Design review of a nanobody against Encephalitozoon glutaredoxin

The target was thioltransferase glutaredoxin from Encephalitozoon: MKGGELEKALDRSENLMVSKDGCPFCKDASEILKSWKIEFACIKNTENERLSKEIEREYGFSTFPKIFLKGKFVGGASDLKEYVKKKEFLDAFGSGRE

The starting nanobody, numbered sequentially rather than by an antibody scheme, was: QVQLQESGGGLVQAGGSLRLSCAASRSVGSKYSMNWYRQPPGMQRELVATITIFGRTNYADSVKGRFTISRDRARNTVYLQMNSLKPEDTGVYYCNADLGSVVPGIESQYWGQGTQVTVSS

Predicted complex (target, then binder):
Amino acid sequence: MKGGELEKALDRSENLMVSKDGCPFCKDASEILKSWKIEFACIKNTENERLSKEIEREYGFSTFPKIFLKGKFVGGASDLKEYVKKKEFLDAFGSGRE
Amino acid sequence: QVQLQESGGGLVQAGGSLRLSCAASRSVGSKYSMNWYRQPPGMQRELVATITIFGRTNYADSVKGRFTISRDRARNTVYLQMNSLKPEDTGVYYCNADLGSVVPGIESQYWGQGTQVTVSS
């Protein structure tokens, strides 16, 4: 069976982080999202390796975390740090911070 | 790679209806937002309708209430039902598949060749 794990995950939550144990960047990203009061699902690589491989195949992105906000791929922790500065992010999420 | 093929364009009188189809070369329903754009004569391409991977739809103000985007995941096809057509709806209509990314350098969009819609008064 090919594909479909990302669709299932995003159907349950449009904000999604795919992570792995022992990853400080995953912790950094989680703290950023929590500071903006963004509810998100967190799925570890070991819990769904097919999901991780699907994202790597479709986006060319092999590192952790793998972050989606409102169904759009944001990238990893460093990409999230830059994205929260962008007008698009602030328009979508800016009222939730505190 | 995703290849997109539009069909269903043509000449229609004002007040009439057309249904555009966009067939994809493989499944796009689980990962791609699908969009219809149009390019009126001598003008820039503009977004007309979107259906997201979640099934939510959005429309340009100029077509709200007249146009409906829908998706048949089993046939890998997206439709644009266009009712109450006006001469200002004339243009080339393009299908677009968007994998969705805000990361610079990740190319995630595919375009069809376009289909001509001409609405006569």
């Amino acid at each position: 069976m090919k594909g479909g794990e990302l669709e299932k995950a995003l159907d349950r939550s449009e904000n999604l982080m795919v992570s792995k144990d022992g990853c400080p960047f995953c912790k950094d990203a989680s703290e950023i999202l929590k500071s903006w009061k963004i509810e998100f699902a967190c799925i570890k690589n070991t819990e769904n390796e097919r999901l991780s491989k699907e994202i790597e195949r479709e986006y060319g992105f092999s590192t952790f975390p793998k972050i989606f906000l409102k169904g759009k791929f944001v990238g990893g922790a460093s990409d999230l740090k830059e994205y929260v500065k962008k007008k698009e992010f602030l328009d979508a999420f800016g009222s939730g911070r505190e | 790679q995703v290849q997109l093929q539009e069909s269903g364009g043509g000449l229609v009188q004002a007040g009439g209806s057309l249904r555009l189809s966009c067939a994809a070369s493989r499944s796009v329903g689980s990962k791609y937002s699908m969009n219809w754009y149009r390019q009126p004569p001598g003008m820039q391409r503009e977004l007309v309708a979107t259906i997201t991977i979640f099934g939510r739809t959005n429309y340009a103000d100029s077509v709200k209430g007249r146009f409906t985007i829908s998706r048949d995941r089993a046939r890998n096809t997206v439709y644009l039902q266009m009712n109450s057509l006006k001469p200002e709806d004339t243009g080339v209509y393009y299908c677009n598949a968007d994998l969705g990314s805000v990361v610079p350098g990740i190319e995630s969009q595919y375009w069809g060749q376009g289909t001509q819609v001409t609405v006569s008064s």

Every structure and outcome described here was computed, and none was measured in an experiment.

The first trial, F54Y, appeared to impair predicted binding severely. In the starting design, F54 in the binder's CDR2 lay against target E14, K70 and G71, but with tyrosine there the nanobody could not be placed reliably on the target. The added hydroxyl may have been awkward to accommodate in this background, though there were no dependable new contacts to show why. The starting design remained the parent, the running best on which each trial was built.

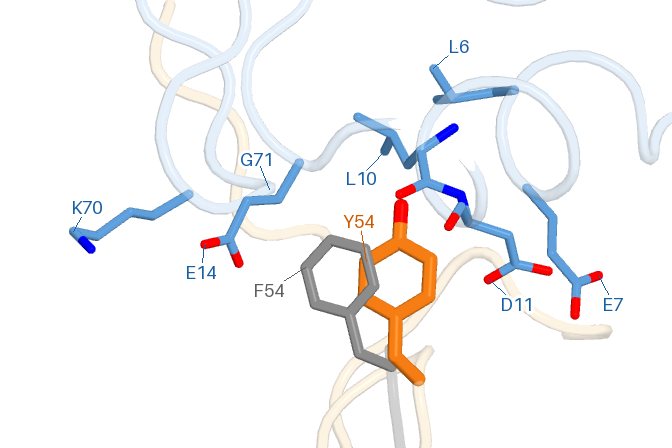
F54Y laid onto the parent's pose, with the old side chain in gray, the new one in orange, and target residues including E14, K70 and G71 in blue. These views use one predicted model apiece and draw its polar contacts as dashes; the description keeps to bonds found in a majority of the models.

Carrying K31Q/F54I, the binder was predicted to attach far less firmly. K31 in its CDR1 had formed salt bridges with target E54 and E58. Glutamine removed that charge, while isoleucine removed the aromatic ring beside target K70 and G71. No trustworthy complex emerged, and the loss could not be assigned to either edit alone.

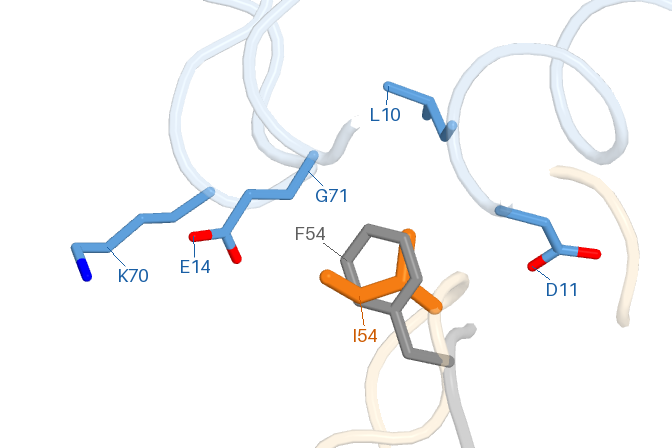
The F54I edit beside target L10, D11, E14, K70 and G71.

When V103I was introduced, the prediction was much looser binding. V103 in the binder's CDR3 had rested on V74 in a target strand, and the variant had no credible bound position. Isoleucine is only one carbon larger than valine, and the contacts did not explain so large an effect.

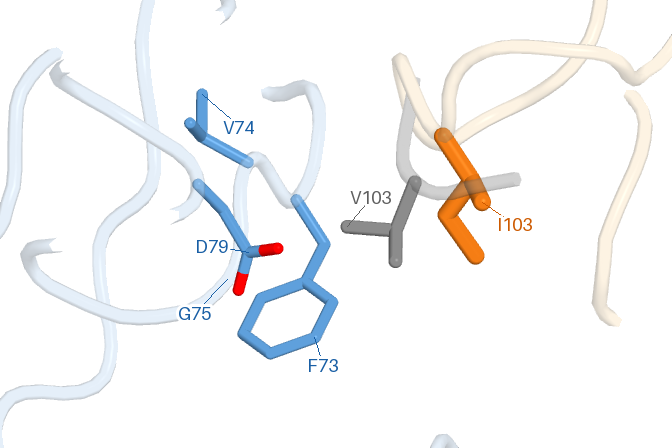
V103I beside target F73, V74, G75 and D79.

Scoring F54L/S101N suggested much poorer predicted binding. Leucine replaced the binder's ring against target E14, K70 and G71, and asparagine enlarged a CDR3 serine that had only grazed target Y59 and F73. The variant's placement was too uncertain to interpret, and either edit could have been responsible.

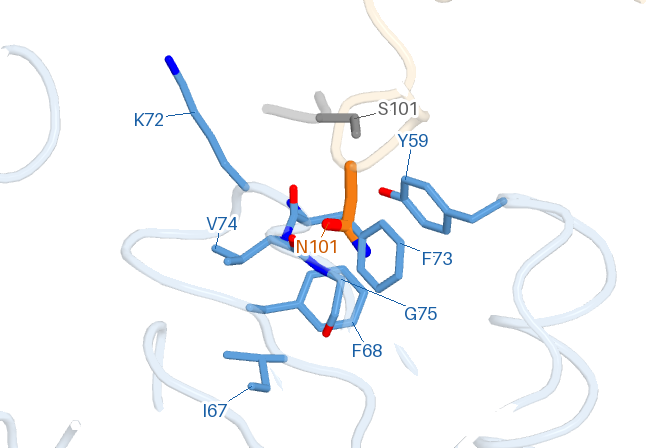
The S101N edit laid onto the parent's pose, near target Y59, K72, F73 and V74.

K31I appeared to improve predicted binding. The binder gave up its salt bridges to target E54 and E58, and I31 found no lasting contact of its own. Elsewhere, binder R26 settled against target E58 and formed a salt bridge with it, and binder Y32 gained contact with target G71. Binder S30 and L99 lost their packing on target E7 and E58, respectively. The benefit probably came from this rearrangement of CDR1, in which arginine took over the pairing with the acidic helix. The K31I design became the parent.

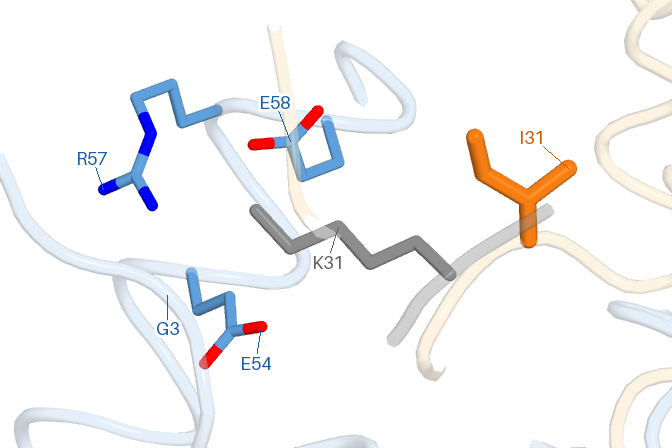
K31I with target G3, E54, R57 and E58.

With Y32I, the binder was expected to hold the target far less firmly. The CDR1 tyrosine had lain across target G71 and K72, and the isoleucine variant yielded no reliable complex. A flat ring suits the exposed backbone around a glycine, which a shorter, branched side chain may have been unable to cover.

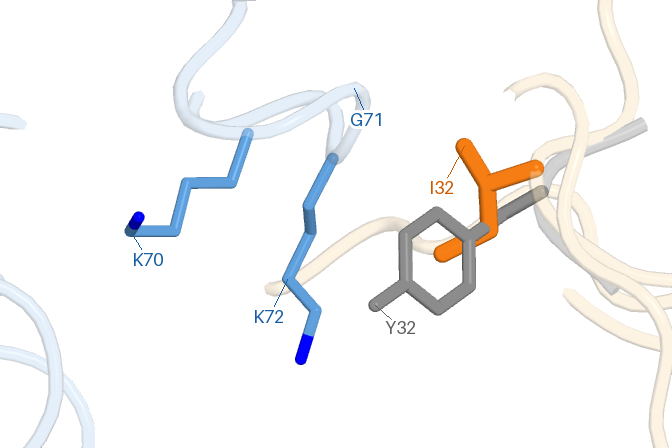
Y32I beside target K70, G71 and K72.

Introducing Y32R gave much looser computed binding. The ring's contacts with target G71 and K72 gave way to an arrangement too uncertain to read. Arginine had ample length, so reach alone seemed insufficient here. Besides removing the ring, it brought a positive charge near target K70 and K72, which may have added a penalty.

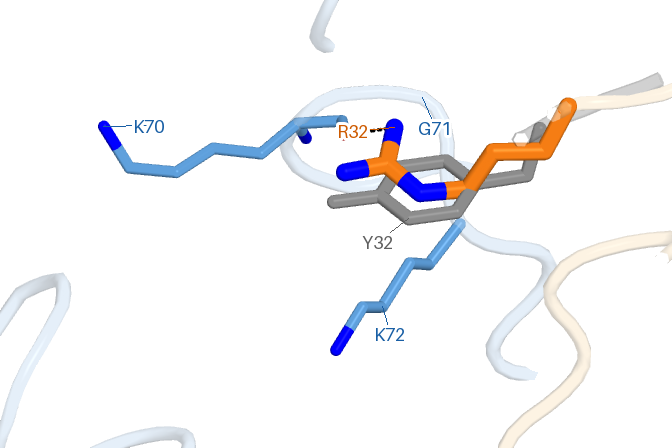
Y32R beside target K70, G71 and K72.

Scoring Y32N/S101F pointed to far poorer modelled binding. In the parent, binder Y32 covered target G71 and K72, and the small S101 fitted against target Y59 and F73. The variant could not be positioned with confidence. Losing the tyrosine could have sufficed, given the preceding trials, so the effect of phenylalanine at 101 remained unknown.

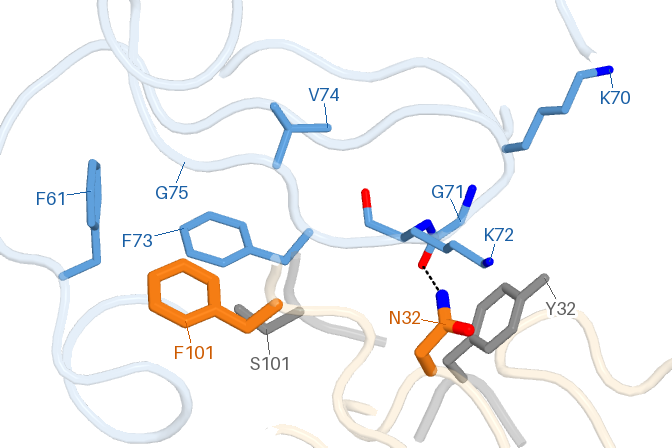
Y32N/S101F with target F61 and the stretch from K70 to G75.

S30P appeared to have essentially no effect on predicted binding. The CDR1 serine had only brushed target L6, E7, E54 and Y59, whereas proline sat against L6 and E7. Binder V28 also met target R57, and the backbone of binder G29 hydrogen-bonded to target E58, but binder R26 lost its packing and salt bridge there. The gains and losses plausibly cancelled, and the edit was not carried forward.

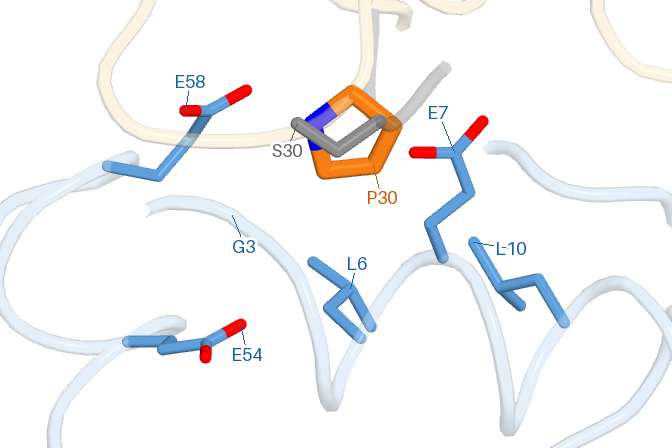
S30P among target residues including L6, E7, E54 and E58.

Carrying V102P, the binder was predicted to attach less firmly. V102 in CDR3 had made a backbone-to-backbone hydrogen bond with target F73 while its side chain touched target V74 and Y83. Proline kept only the V74 contact. Binder G100 and L99 also lost their backbone hydrogen bonds to target F73 and Y59, respectively, and binder S101 left Y59. A new hydrogen bond from S101 to the target F73 backbone and contact between binder S30 and target L6 apparently did not compensate. Proline has no amide hydrogen and restricts the backbone, making it a likely misfit for pairing with a strand.

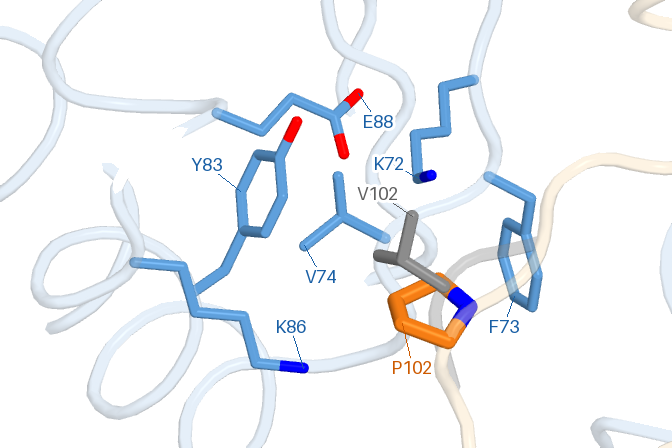
V102P near target K72, F73, V74 and Y83.

When V102N was introduced, modelled binding was looser. Asparagine only skimmed target K72, F73, Y83 and K86. The backbone hydrogen bonds of binder L99, G100 and V102 seen in the parent disappeared again, as did the packing of S101 on target Y59. Instead, the G100 backbone bonded to target K72, binder V103 met target F61, and binder S30 met target L6. Since asparagine retains an amide hydrogen, the result suggested that valine's nonpolar, branched shape also helped hold CDR3 in register.

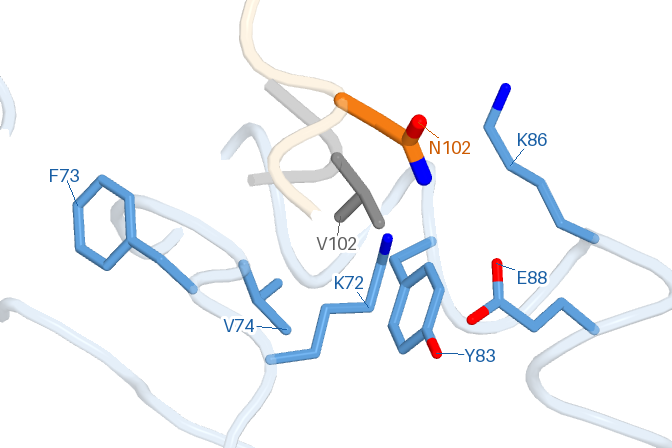
V102N near target K72, F73, V74, Y83 and K86.

Scoring I106Y suggested poorer predicted binding. In the parent, this CDR3 isoleucine made only glancing contact with target Y59, F61 and F73. Tyrosine packed against F61, so the contacts did not account for the decline.

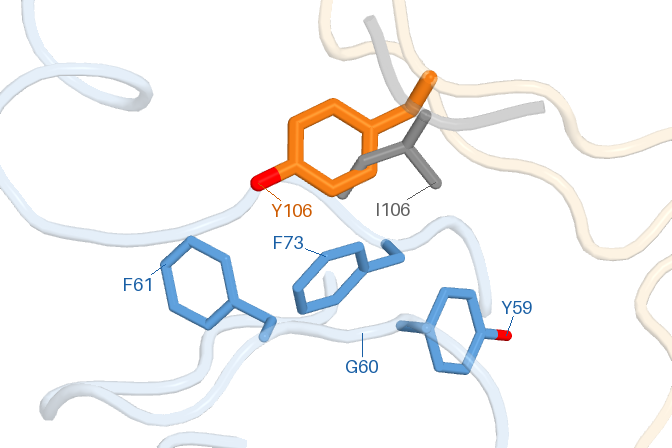
I106Y beside target Y59, G60, F61 and F73.

V103W appeared to impair modelled binding. Binder V103 had nestled against target F73, V74 and D79. Tryptophan hydrogen-bonded to the V74 backbone and lay along target D79, E82 and Y83, and the nanobody shifted. Binder I53 and V102 gained contact with target E7 and K72, respectively, while R26 lost its packing on target E58 and S101 lost its own on target Y59. The large ring seemed to be accommodated at the expense of the fit elsewhere.

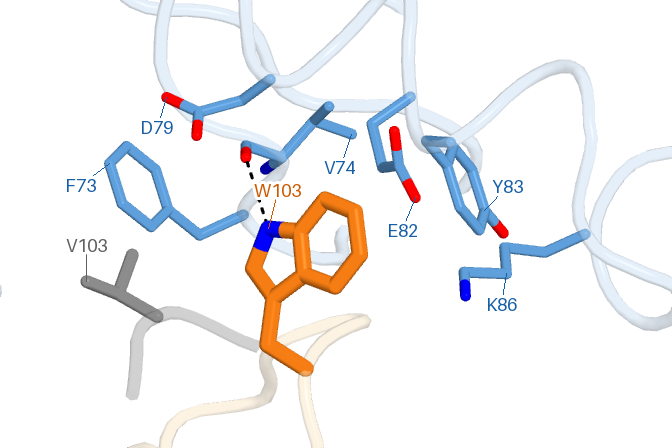
V103W with the old binder laid onto the new pose, near target V74, D79, E82 and Y83.

With R26H/Y32D, the binder was expected to attach far less firmly. In CDR1, a shorter and mostly neutral histidine replaced the arginine paired with target E58, and aspartate replaced the ring on target G71 and K72. No dependable complex resulted. The edits were not separated, although the outcome matched every other replacement of Y32.

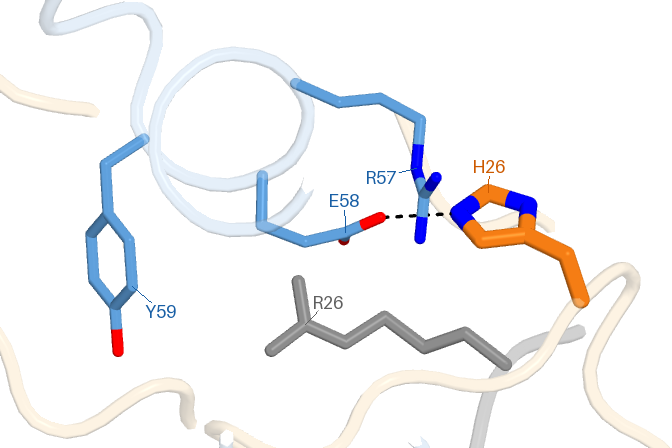
The R26H edit beside target R57, E58 and Y59.

Introducing I53R gave tighter predicted binding. The CDR2 isoleucine had scarcely reached target L10. Arginine lay against L10, hydrogen-bonded to the backbone of target E7 and formed a salt bridge with target D11. Its long aliphatic stem and charged tip appeared well matched to a helix presenting a leucine among acidic residues. The design carrying K31I/I53R became the parent.

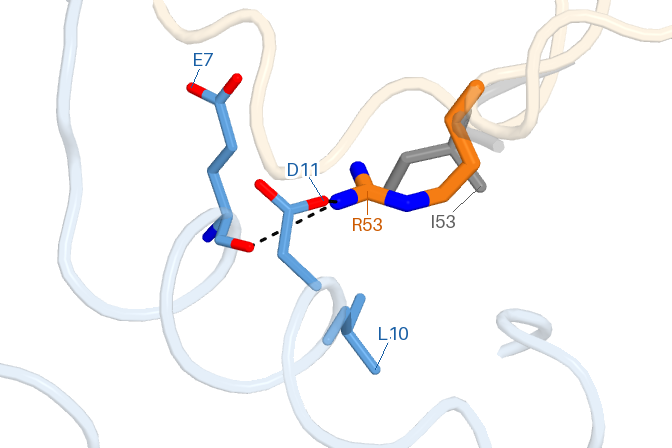
I53R beside target E7, L10 and D11.

Scoring V28I/F54Y suggested better predicted binding. Neither valine nor isoleucine at CDR1 position 28 held a steady contact with the target. Binder Y54 kept phenylalanine's contacts with target E14 and G71 but not K70, and binder V103 regained packing on target D79. These small changes did not clearly explain the gain, and neither edit could be credited alone. F54Y had been very damaging in the starting design, so its effect probably depended on the accompanying I28, I31 or R53. Both edits passed into the new parent.

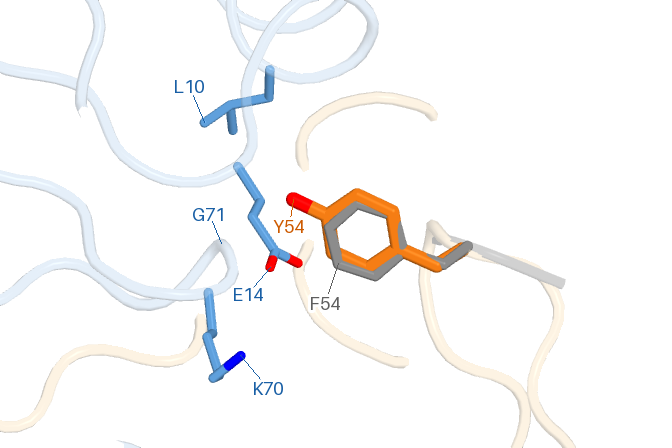
The F54Y edit beside target L10, E14, K70 and G71.

R53I/V103A appeared to impair computed binding severely. It removed the binder arginine that engaged target E7, L10 and D11 and trimmed the valine resting on target F73, V74 and D79, leaving no reliable placement. Either loss could have mattered. As in the first trial, binder Y54 was paired with I53, which was consistent with the tyrosine needing R53 but did not establish it.

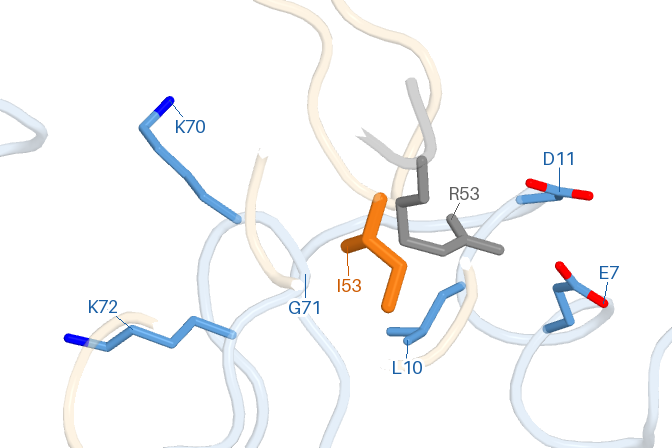
The R53I edit near target E7, L10, D11 and K70 to K72.

Carrying G100Y, the binder was predicted to attach far less firmly. The CDR3 tyrosine preserved glycine's backbone hydrogen bond with target F73, and added packing on target K72 and a hydrogen bond to target E88. However, binder L99 lost its backbone hydrogen bond to target Y59, and S101 lost its packing on the same residue. Glycine may have allowed a loop shape that engaged Y59 and F73 together. The parent was retained.

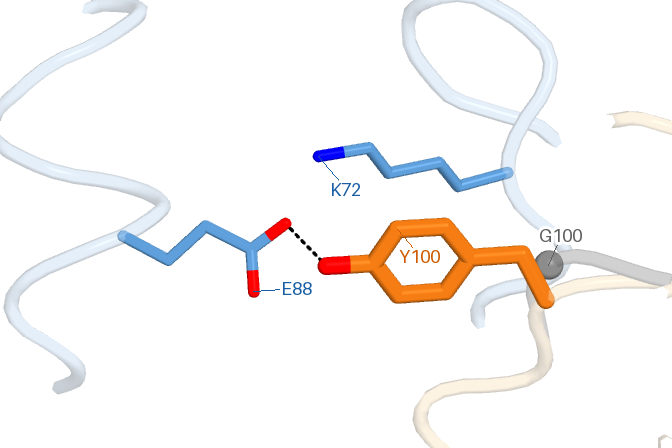
G100Y beside target K72 and E88.

The best design overall carried V28I/K31I/I53R/F54Y: QVQLQESGGGLVQAGGSLRLSCAASRSIGSIYSMNWYRQPPGMQRELVATITRYGRTNYADSVKGRFTISRDRARNTVYLQMNSLKPEDTGVYYCNADLGSVVPGIESQYWGQGTQVTVSS

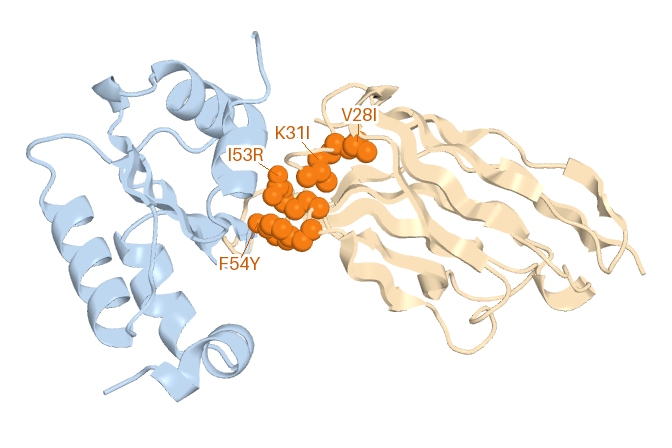
The whole final complex, with the target in pale blue, the binder in pale orange, and side chains that differ from the start as orange spheres.

This design was predicted to bind far better than the start, and its interface was modelled with moderate confidence. The predictions favored a CDR3 whose backbone paired with target F73 through G100 and V102 and with target Y59 through L99. That arrangement was best served by glycine at 100 and compact, nonpolar valines at 102 and 103, near target V74, D79 and Y83. Binder S101 and I106 lay against target Y59 and F73, although S101 was never edited alone.

Around that core, the predictions favored aromatic rings at binder positions 32 and 54, beside target G71, with the choice of phenylalanine or tyrosine at 54 depending on the other edits. They also favored arginines facing the acidic helices. The clearest case was binder R53 at target E7, L10 and D11, while binder R26 paired with target E58 and framework R73 with target E7 and D11. Binder S27 and S30 also met target E7. At binder position 31, isoleucine was preferred to lysine despite the lost salt bridges.

The predictions disfavored replacing binder Y32, putting proline or asparagine at 102, and adding bulk at 100, 103 or 106, even the single extra carbon of V103I in the starting design. New contacts from a larger side chain did not improve predicted binding when they came with a loss of CDR3 contact with target Y59.